Redesigning a minibinder against a Verrucomicrobiota repressor

The starting design was a 91-residue minibinder that laid one strand along a strand of its target and set two helices against a neighboring target helix. The target was a transcriptional repressor from Verrucomicrobiota, possibly just one domain of it. All structures and binding outcomes here are predictions from modeled interfaces, not measurements.

Target sequence: MNCSSPSKKLDYALAVLKERGHRLTSPRRAILELMAEESRPLAAEDIRKQVERQNPCDLATVYRNMDTCLDAGIVQKCMLENGKILFELVGEHDHHHHIICRKCERTERINLCLADEMEEIATSLGFTEVDHVMELYGVCGDCRKAS

Starting design: NDDRELFPLIVELDGGRTARFPMEVPNRKVAAGLRAVLRAIVNRLLRAQGLGGRARRRAEARARRAFRRRLRRMERRLAPALERIRRRAAQ

Computed backbone of the complex, before any changes:
């Protein structure tokens, strides 16, 4: 049973933001609730559109909240091949990567971790503070059949 | 060789997929070596996802050990290039 816990993910995010001294405004709560319920990363414009149904929300507000959440480690970015940025709420101990369809931009989570390997490569190159997240790209089954 | 050109770590995988890693390498041969090492471990880890429980953990452990051996072999083969890269990183 994939009883993920949107409420657990949301509770974790709210606790982290409270600990860091951030107030929970109505737009911020709406954004986090939306992201906790979504199974996929979302573009900022999609977040804005959905939240605006309940609260006034412009794109600047979404980006400010994404910056705050990125700094707090409760949101991560996912980059499409064309450079478009998607955002995803992450829980405690949420180590995952995505596979992204080149045609329809559908994203799916894969349970694969390369953190240690990326650190070893970083050491070989003399780098510190390396981003451990990779993105996979391919063509999903639905798009493969439609062609 | 070309100290100014950066080579991305974009790796073609089995099944027509591609992996993009968040780094660029300022050496063609080192980039190629890293792509080969990364391709091998990613393909093996993805195949291991088709296994369950203990068999999956064993396959992943073997893949990670092979990764370390391949990385160290690449490091020895390309030691001068890696030293130049590290010198640049230290400024």
């Amino acid at each position: 049973m994939n009883c993920s816990s949107p409420s657990k993910k949301l509770d974790y995010a709210l606790a982290v933001l409270k600990e860091r001294g951030h107030r929970l405004t109505s737009p911020r709560r709406a954004i986090l609730e939306l992201m906790a319920e979504e199974s996929r990363p979302l573009a900022a414009e999609d977040i804005r559109k959905q939240v605006e149904r309940q609260n006034p929300c412009d794109l600047a507000t979404v980006y400010r909240n994404m910056d705050t959440c990125l700094d707090a480690g409760i949101v991560q970015k996912c980059m499409l091949e064309n450079g478009k940025i998607l955002f995803e709420l992450v829980g405690e101990h949420d180590h995952h990567h995505h596979i992204i369809c080149r045609k329809c931009e559908r994203t799916e989570r894969i349970n694969l971790c390369l953190a240690d390997e990326m650190e070893e490569i970083a050491t070989s190159l003399g780098f510190t503070e390396v981003d451990h997240v990779m993105e996979l790209y391919g063509v999903c089954g639905d798009c493969r059949k439609a062609s | 060789n070309d100290d100014r050109e950066l080579f991305p770590l974009i790796v073609e995988l089995d099944g027509g997929r591609t992996a993009r890693f968040p780094m660029e390498v300022p050496n063609r041969k080192v980039a190629a070596g890293l792509r080969a090492v990364l391709r091998a471990i990613v393909n093996r880890l993805l195949r291991a996802q088709g296994l369950g429980g203990r068999a999956r953990r064993r396959a992943e452990a073997r893949a990670r050990r092979a990764f370390r051996r391949r990385l160290r072999r690449m490091e020895r083969r390309l030691a001068p290039a890696l030293e130049r890269i590290r010198r640049r990183a230290a400024q």

The binder's Thr18 and Arg20, on its second strand, made backbone hydrogen bonds with the target's Tyr137 and Glu135. Its helices covered the target's Leu112 and Leu114 and the helix from Glu117 to Leu125, mixing hydrophobic contacts with polar ones. This design served as the initial running best.

The first design carried P22W, in the binder loop after the paired strand, where proline had rested against the target's Asp131 and Val133. Predicted affinity increased, and this became the running best. The tryptophan kept Val133, reached the target's Met79, Glu81 and Gly83, and hydrogen-bonded to Tyr137, although the binder's Met23 left target Ile121. The broad indole ring, with its NH donor, probably suited a partly polar surface that proline could not span.

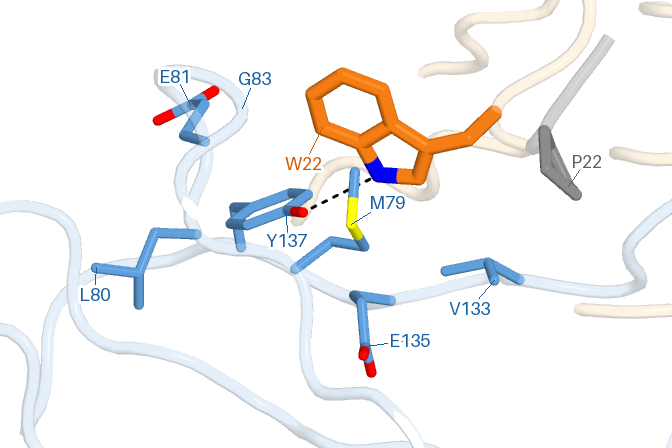
P22W near the target's Met79, Glu81, Val133 and Tyr137, with the old side chain gray, the new one orange and target residues blue. Throughout, dashed lines are the polar contacts of just the one model drawn; only those that persist from model to model count as bonds in the text.

Further along that loop, V25F replaced a valine that touched the target's Leu125. Predicted affinity decreased sharply. The phenylalanine found no stable partner, and the binder's Trp22 lost its contacts with target Glu81, Gly83 and Tyr137. The ring may have been too bulky for the spot, unsettling the loop.

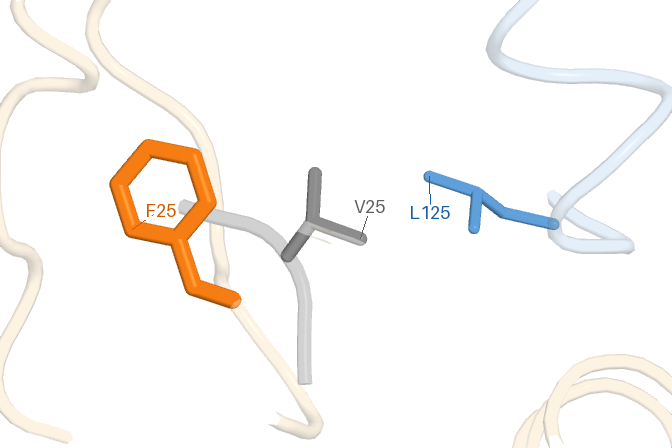
V25F beside the target's Leu125.

I85Y changed an isoleucine in the binder's second helix that also leaned on target Leu125. This design underperformed the running best in silico. Tyrosine only grazed the target's Phe127, and the binder's Val25 and Leu34 lost Leu125 too. A new salt bridge from binder Arg20 to target Glu81 did not compensate. The rigid ring likely disrupted the hydrophobic cluster around Leu125.

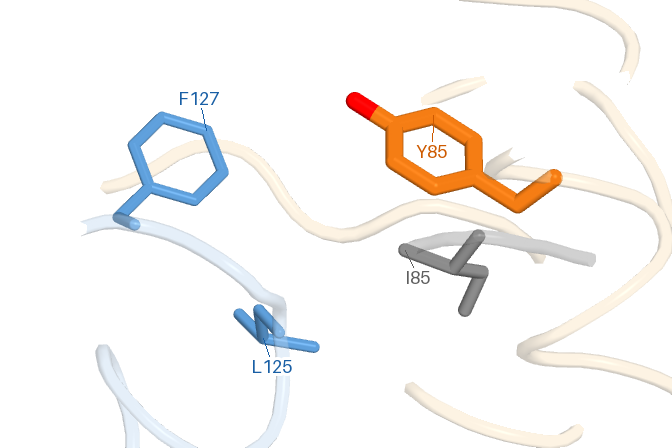
I85Y with the target's Leu125 and Phe127.

On the binder's first strand, L13F replaced a leucine that just brushed the target's Leu136. Predicted affinity went down. Phenylalanine actually made fuller contact with Leu136, and nothing was lost elsewhere, so the contacts do not explain the result.

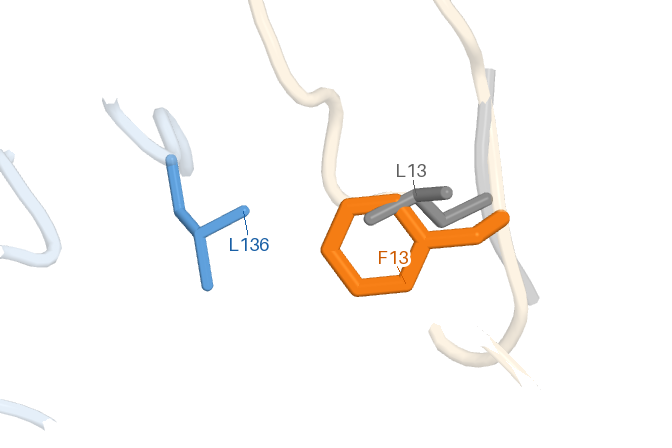
L13F next to the target's Leu136.

L45N put a polar amide in the binder's first helix, where leucine had covered the target's Leu112 and Leu114. Predicted affinity stayed about level, and the change was not kept. Asparagine held only Leu112. The binder's Leu46 lost that same residue, and its Arg64 lost a hydrogen bond to target Cys113 and a salt bridge to Glu117. These losses cost surprisingly little, suggesting some slack in this area.

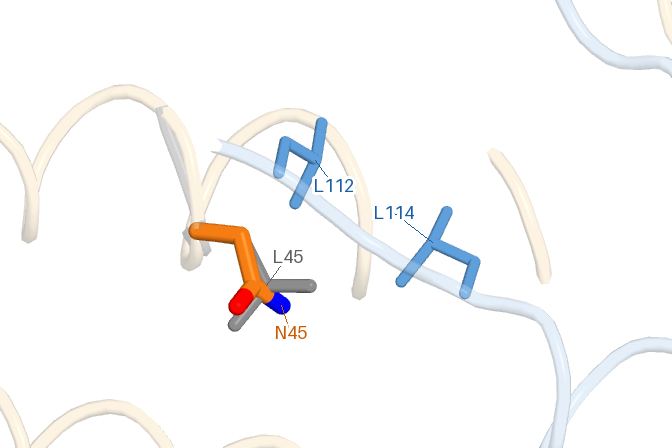
L45N with the target's Leu112 and Leu114.

With I85R, a charged side chain took the place of the binder isoleucine lying against target Leu125. The result was a decrease in predicted affinity. Like tyrosine, arginine gave up Leu125 and merely skimmed the target's Phe127, while binder Trp22 lost Glu81, Gly83 and Tyr137 on the target. A charged group was probably a poor match for this nonpolar patch.

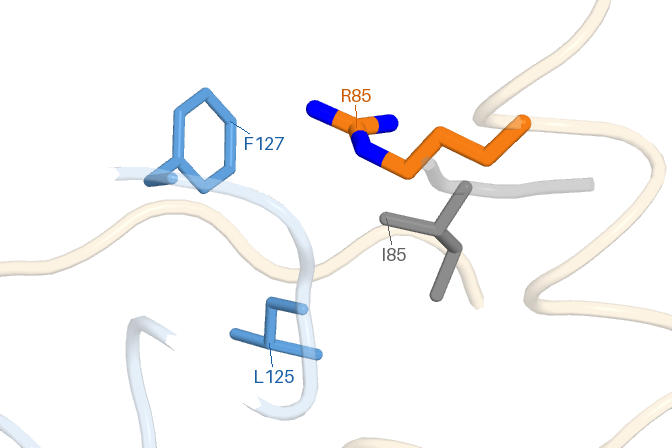
I85R near the target's Leu125 and Phe127.

L13M tried a flexible side chain in place of the binder leucine at the fringe of target Leu136. In silico, it underperformed. Methionine touched Leu136 just as lightly, and binder Trp22 again lost the same contacts. Since phenylalanine also fared worse, leucine may have mattered for the binder's own fold, though the interface cannot show that.

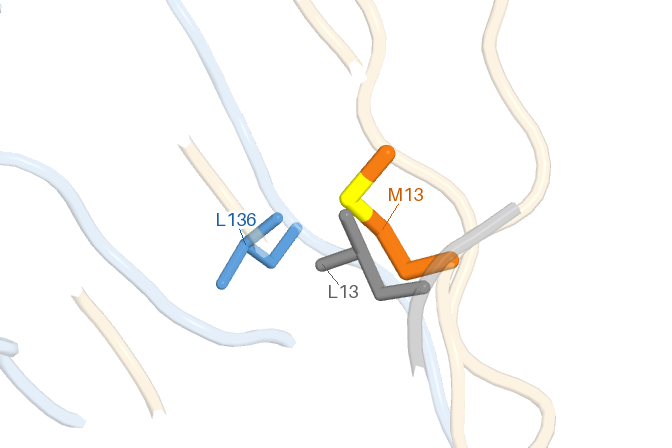
L13M beside the target's Leu136.

L82Q altered a leucine in the binder's second helix that lightly touched the target's Ser124 and Leu125. Predicted affinity fell. Glutamine made no lasting target contact, and binder Trp22 slipped from target Glu81, Gly83 and Tyr137, while binder Arg20 gained a salt bridge to Glu81. The leucine may have supported the nearby hydrophobic cluster in a way a polar residue could not.

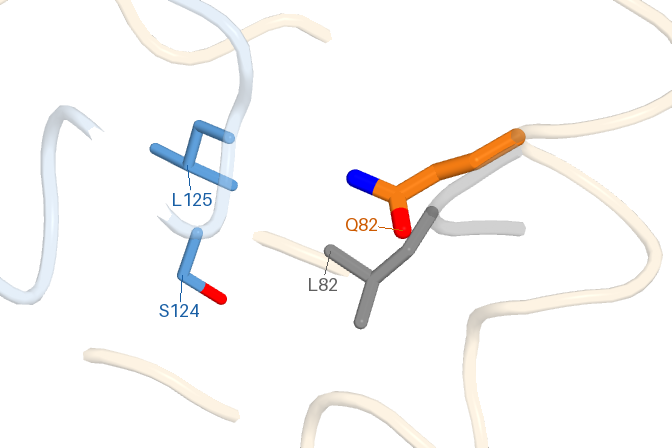
L82Q with the target's Ser124 and Leu125.

L82R placed arginine at that same binder position bordering target Ser124 and Leu125. It too underperformed in silico. Arginine kept only a faint touch on Ser124, and the same Trp22 contacts disappeared, despite new hydrogen bonds from the binder's Gly16 and Arg20. Both replacements pointed to a preference for a nonpolar side chain here.

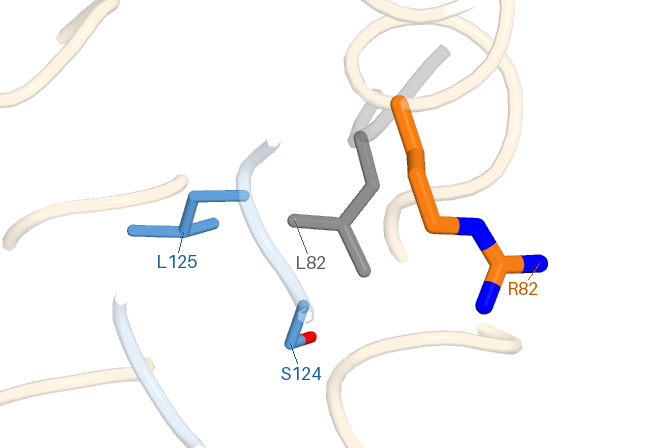
L82R with the target's Ser124 and Leu125.

F21N removed an aromatic ring from the binder's paired strand, where it had contacted the target's Leu114, Met118 and Met134. Predicted affinity was essentially unchanged, so the running best stood. Asparagine retained only Met118, and binder Leu38 lost target Ile121. The binder's Met23 moved from Met118 to the target's Ala122 and Phe127, which perhaps offset the losses.

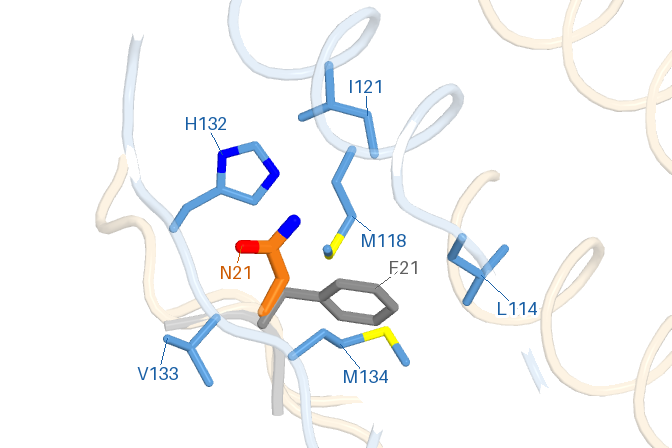
F21N among the target's Leu114, Met118, Ile121 and Met134.

R20A shortened the neighboring binder residue, which paired through its backbone with target Glu135 and lay against Tyr137. Predicted affinity decreased. Alanine preserved both interactions, but binder Trp22 lost its hold on target Glu81, Gly83 and Tyr137. The long arginine may have helped position the tryptophan, or complemented the nearby glutamates with its charge.

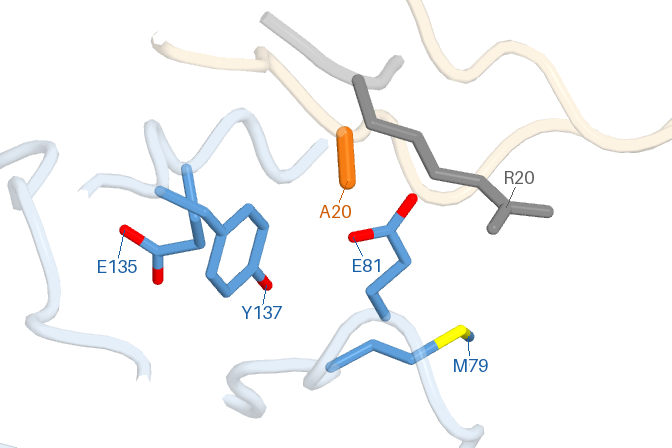
R20A near the target's Glu81, Glu135 and Tyr137.

R86K swapped one positive residue for another in the binder's second helix, where arginine had hydrogen-bonded to the backbone of target Ser124. The design performed about as well as the running best in silico and was not carried forward. Lysine rested against Ser124 without that bond, which therefore seemed dispensable.

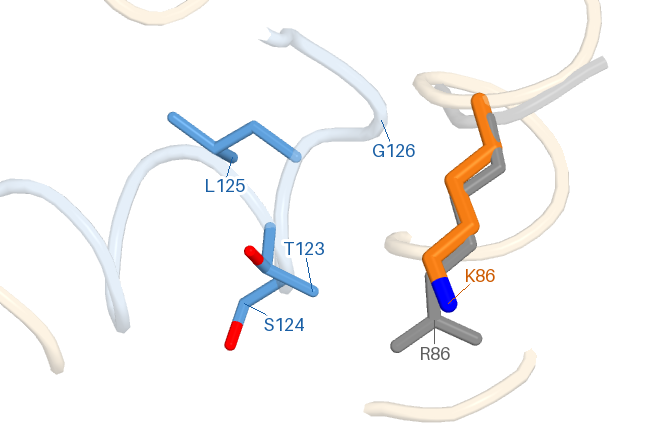
R86K beside the target's Thr123, Ser124, Leu125 and Gly126.

I85M returned to the binder isoleucine that contacted target Leu125. Predicted affinity held roughly steady, and isoleucine stayed. Methionine preserved the Leu125 contact that tyrosine and arginine had lost. Together, these variants suggested that the position suited an aliphatic side chain of moderate size.

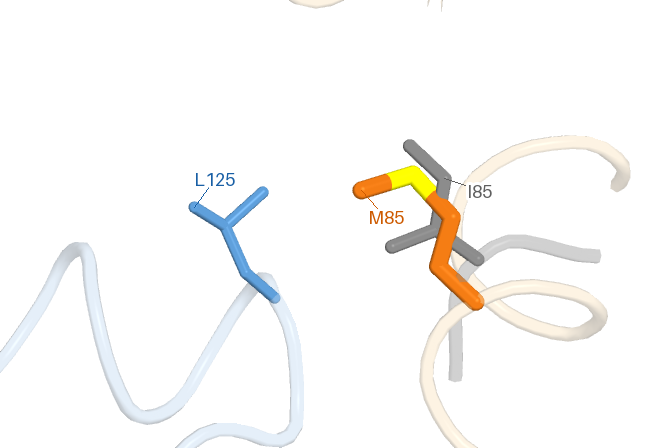
I85M against the target's Leu125.

W22M replaced the binder tryptophan that spanned the target's Met79, Glu81, Gly83 and Val133 and hydrogen-bonded to Tyr137. This lowered predicted affinity. Methionine kept Met79 and Val133 and added a backbone hydrogen bond with the latter, but lost the rest. As with proline, the comparison suggested that the indole's breadth and hydrogen bond were what made tryptophan useful.

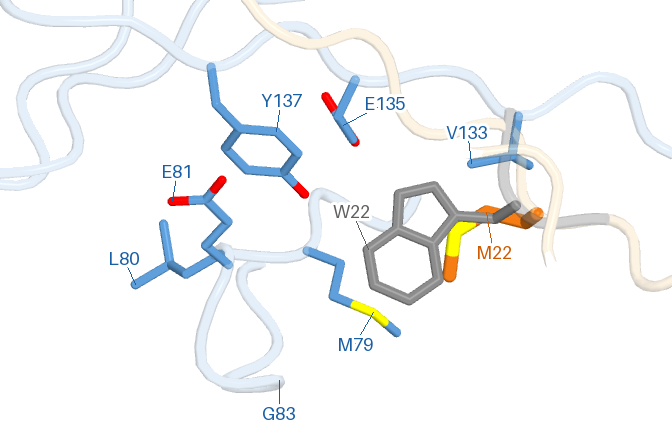
W22M near the target's Met79, Glu81, Val133 and Tyr137.

R64N changed an arginine in the binder's second helix that lay along target Glu117, formed a salt bridge with it and hydrogen-bonded to the backbone of Cys113. The design underperformed by a wide margin in silico. Asparagine managed only a hydrogen bond to Glu117, and binder Ile41 lost the target's Leu114 and Glu117. Because L45N had shed the arginine's polar bonds at little cost, the long side chain's packing and its support of Ile41 probably mattered along with its charge.

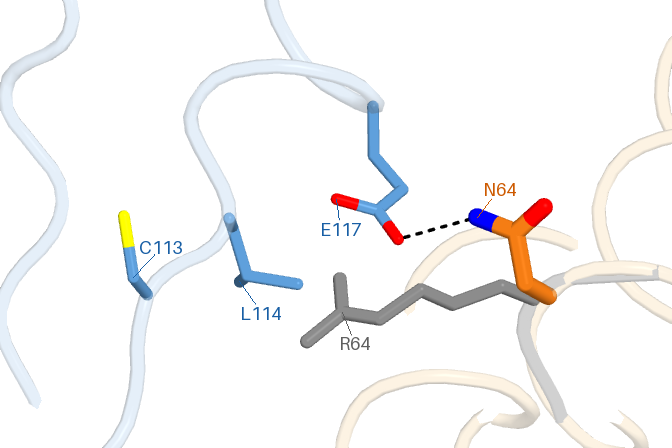
R64N with the target's Cys113, Leu114 and Glu117.

In the binder's first helix, V42W replaced a valine that only just reached the target's Leu114. Predicted affinity rose, and the design became the running best, now carrying P22W/V42W. Tryptophan contacted the target's His97, Ile110, Leu112, Leu114, Met134 and Leu136. Around it, binder Phe21 traded Leu114 for the target's Ile121 and His132, and binder Leu46 released Leu112. The ring apparently filled a largely hydrophobic pocket that valine had left empty.

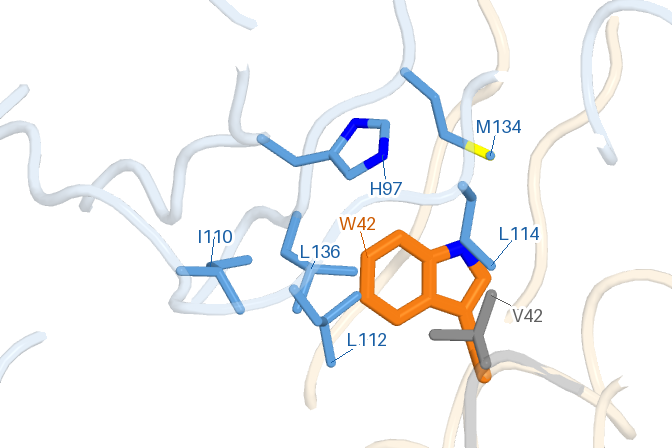
V42W among the target's His97, Ile110, Leu112, Leu114, Met134 and Leu136.

Next door, I41L exchanged the binder isoleucine touching target Leu114 and Glu117 for its isomer. There was no appreciable shift in predicted affinity, and the change was set aside. Leucine made the same contacts, so either shape seemed to fit. A new salt bridge between binder Arg72 and target Glu120 brought no evident benefit.

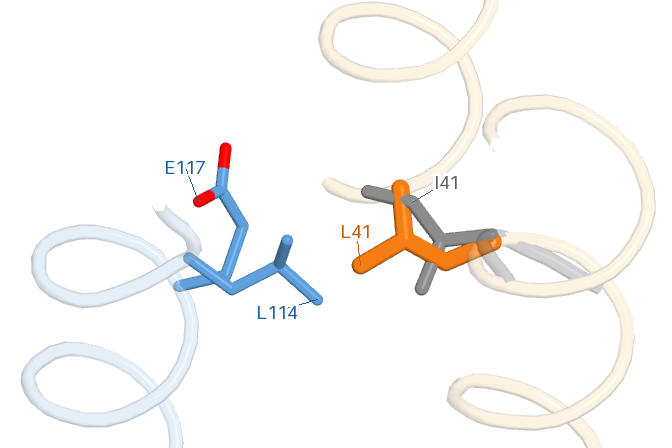
I41L beside the target's Leu114 and Glu117.

L82Q was then tried on the running best with both tryptophans, again replacing the binder leucine at the edge of target Ser124 and Leu125. Predicted affinity decreased steeply. The complex could not be placed reliably, so there were no trustworthy contacts to interpret. The direction agreed with the earlier polar replacements, consistent with a structural role for this leucine.

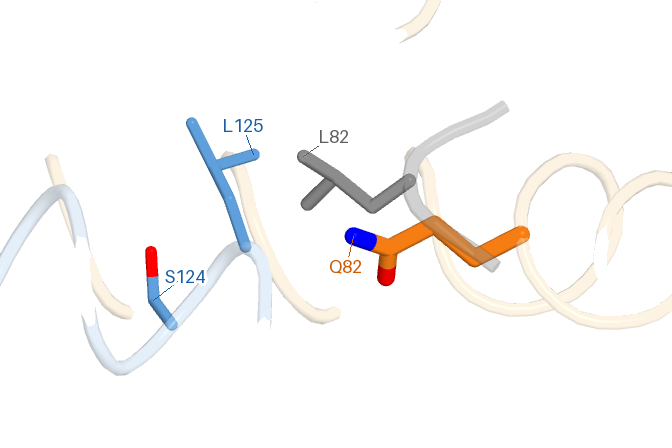
L82Q near the target's Ser124 and Leu125.

The best design overall was P22W/V42W, which far outperformed the starting design in silico and had a confidently predicted interface.

Final design: NDDRELFPLIVELDGGRTARFWMEVPNRKVAAGLRAVLRAIWNRLLRAQGLGGRARRRAEARARRAFRRRLRRMERRLAPALERIRRRAAQ

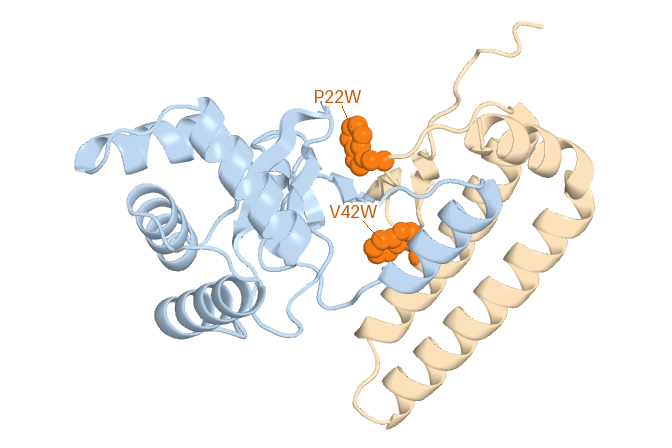
The final complex, with the target pale blue, the binder pale orange and the side chains that differ from the start as orange spheres.

For this target, the predictions favored large aromatic side chains at two sites. Tryptophan at binder position 42 filled the pocket around the target's Ile110, Leu112, Leu114, Met134 and Leu136. Tryptophan at position 22 covered the target's Met79, Glu81, Gly83 and Val133 and bonded to Tyr137, contacts that often eroded in designs that underperformed. Both sat alongside the backbone pairing of binder Thr18 and Arg20 with the target's strand.

Along the target's helix, the predictions favored a long, positive arginine at binder position 64, facing Glu117, and modest aliphatic residues around Leu125: valine at 25, leucine at 82, and isoleucine or methionine at 85. They also preferred keeping the binder's Leu13 and Arg20, while positions 21, 41, 45 and 86 tolerated the single replacement each received. They argued against shortening Arg64, placing polar or charged residues at 82 or 85, and adding rings at 13, 25 or 85. Extra bulk improved predicted affinity only where the target appeared to have room for it.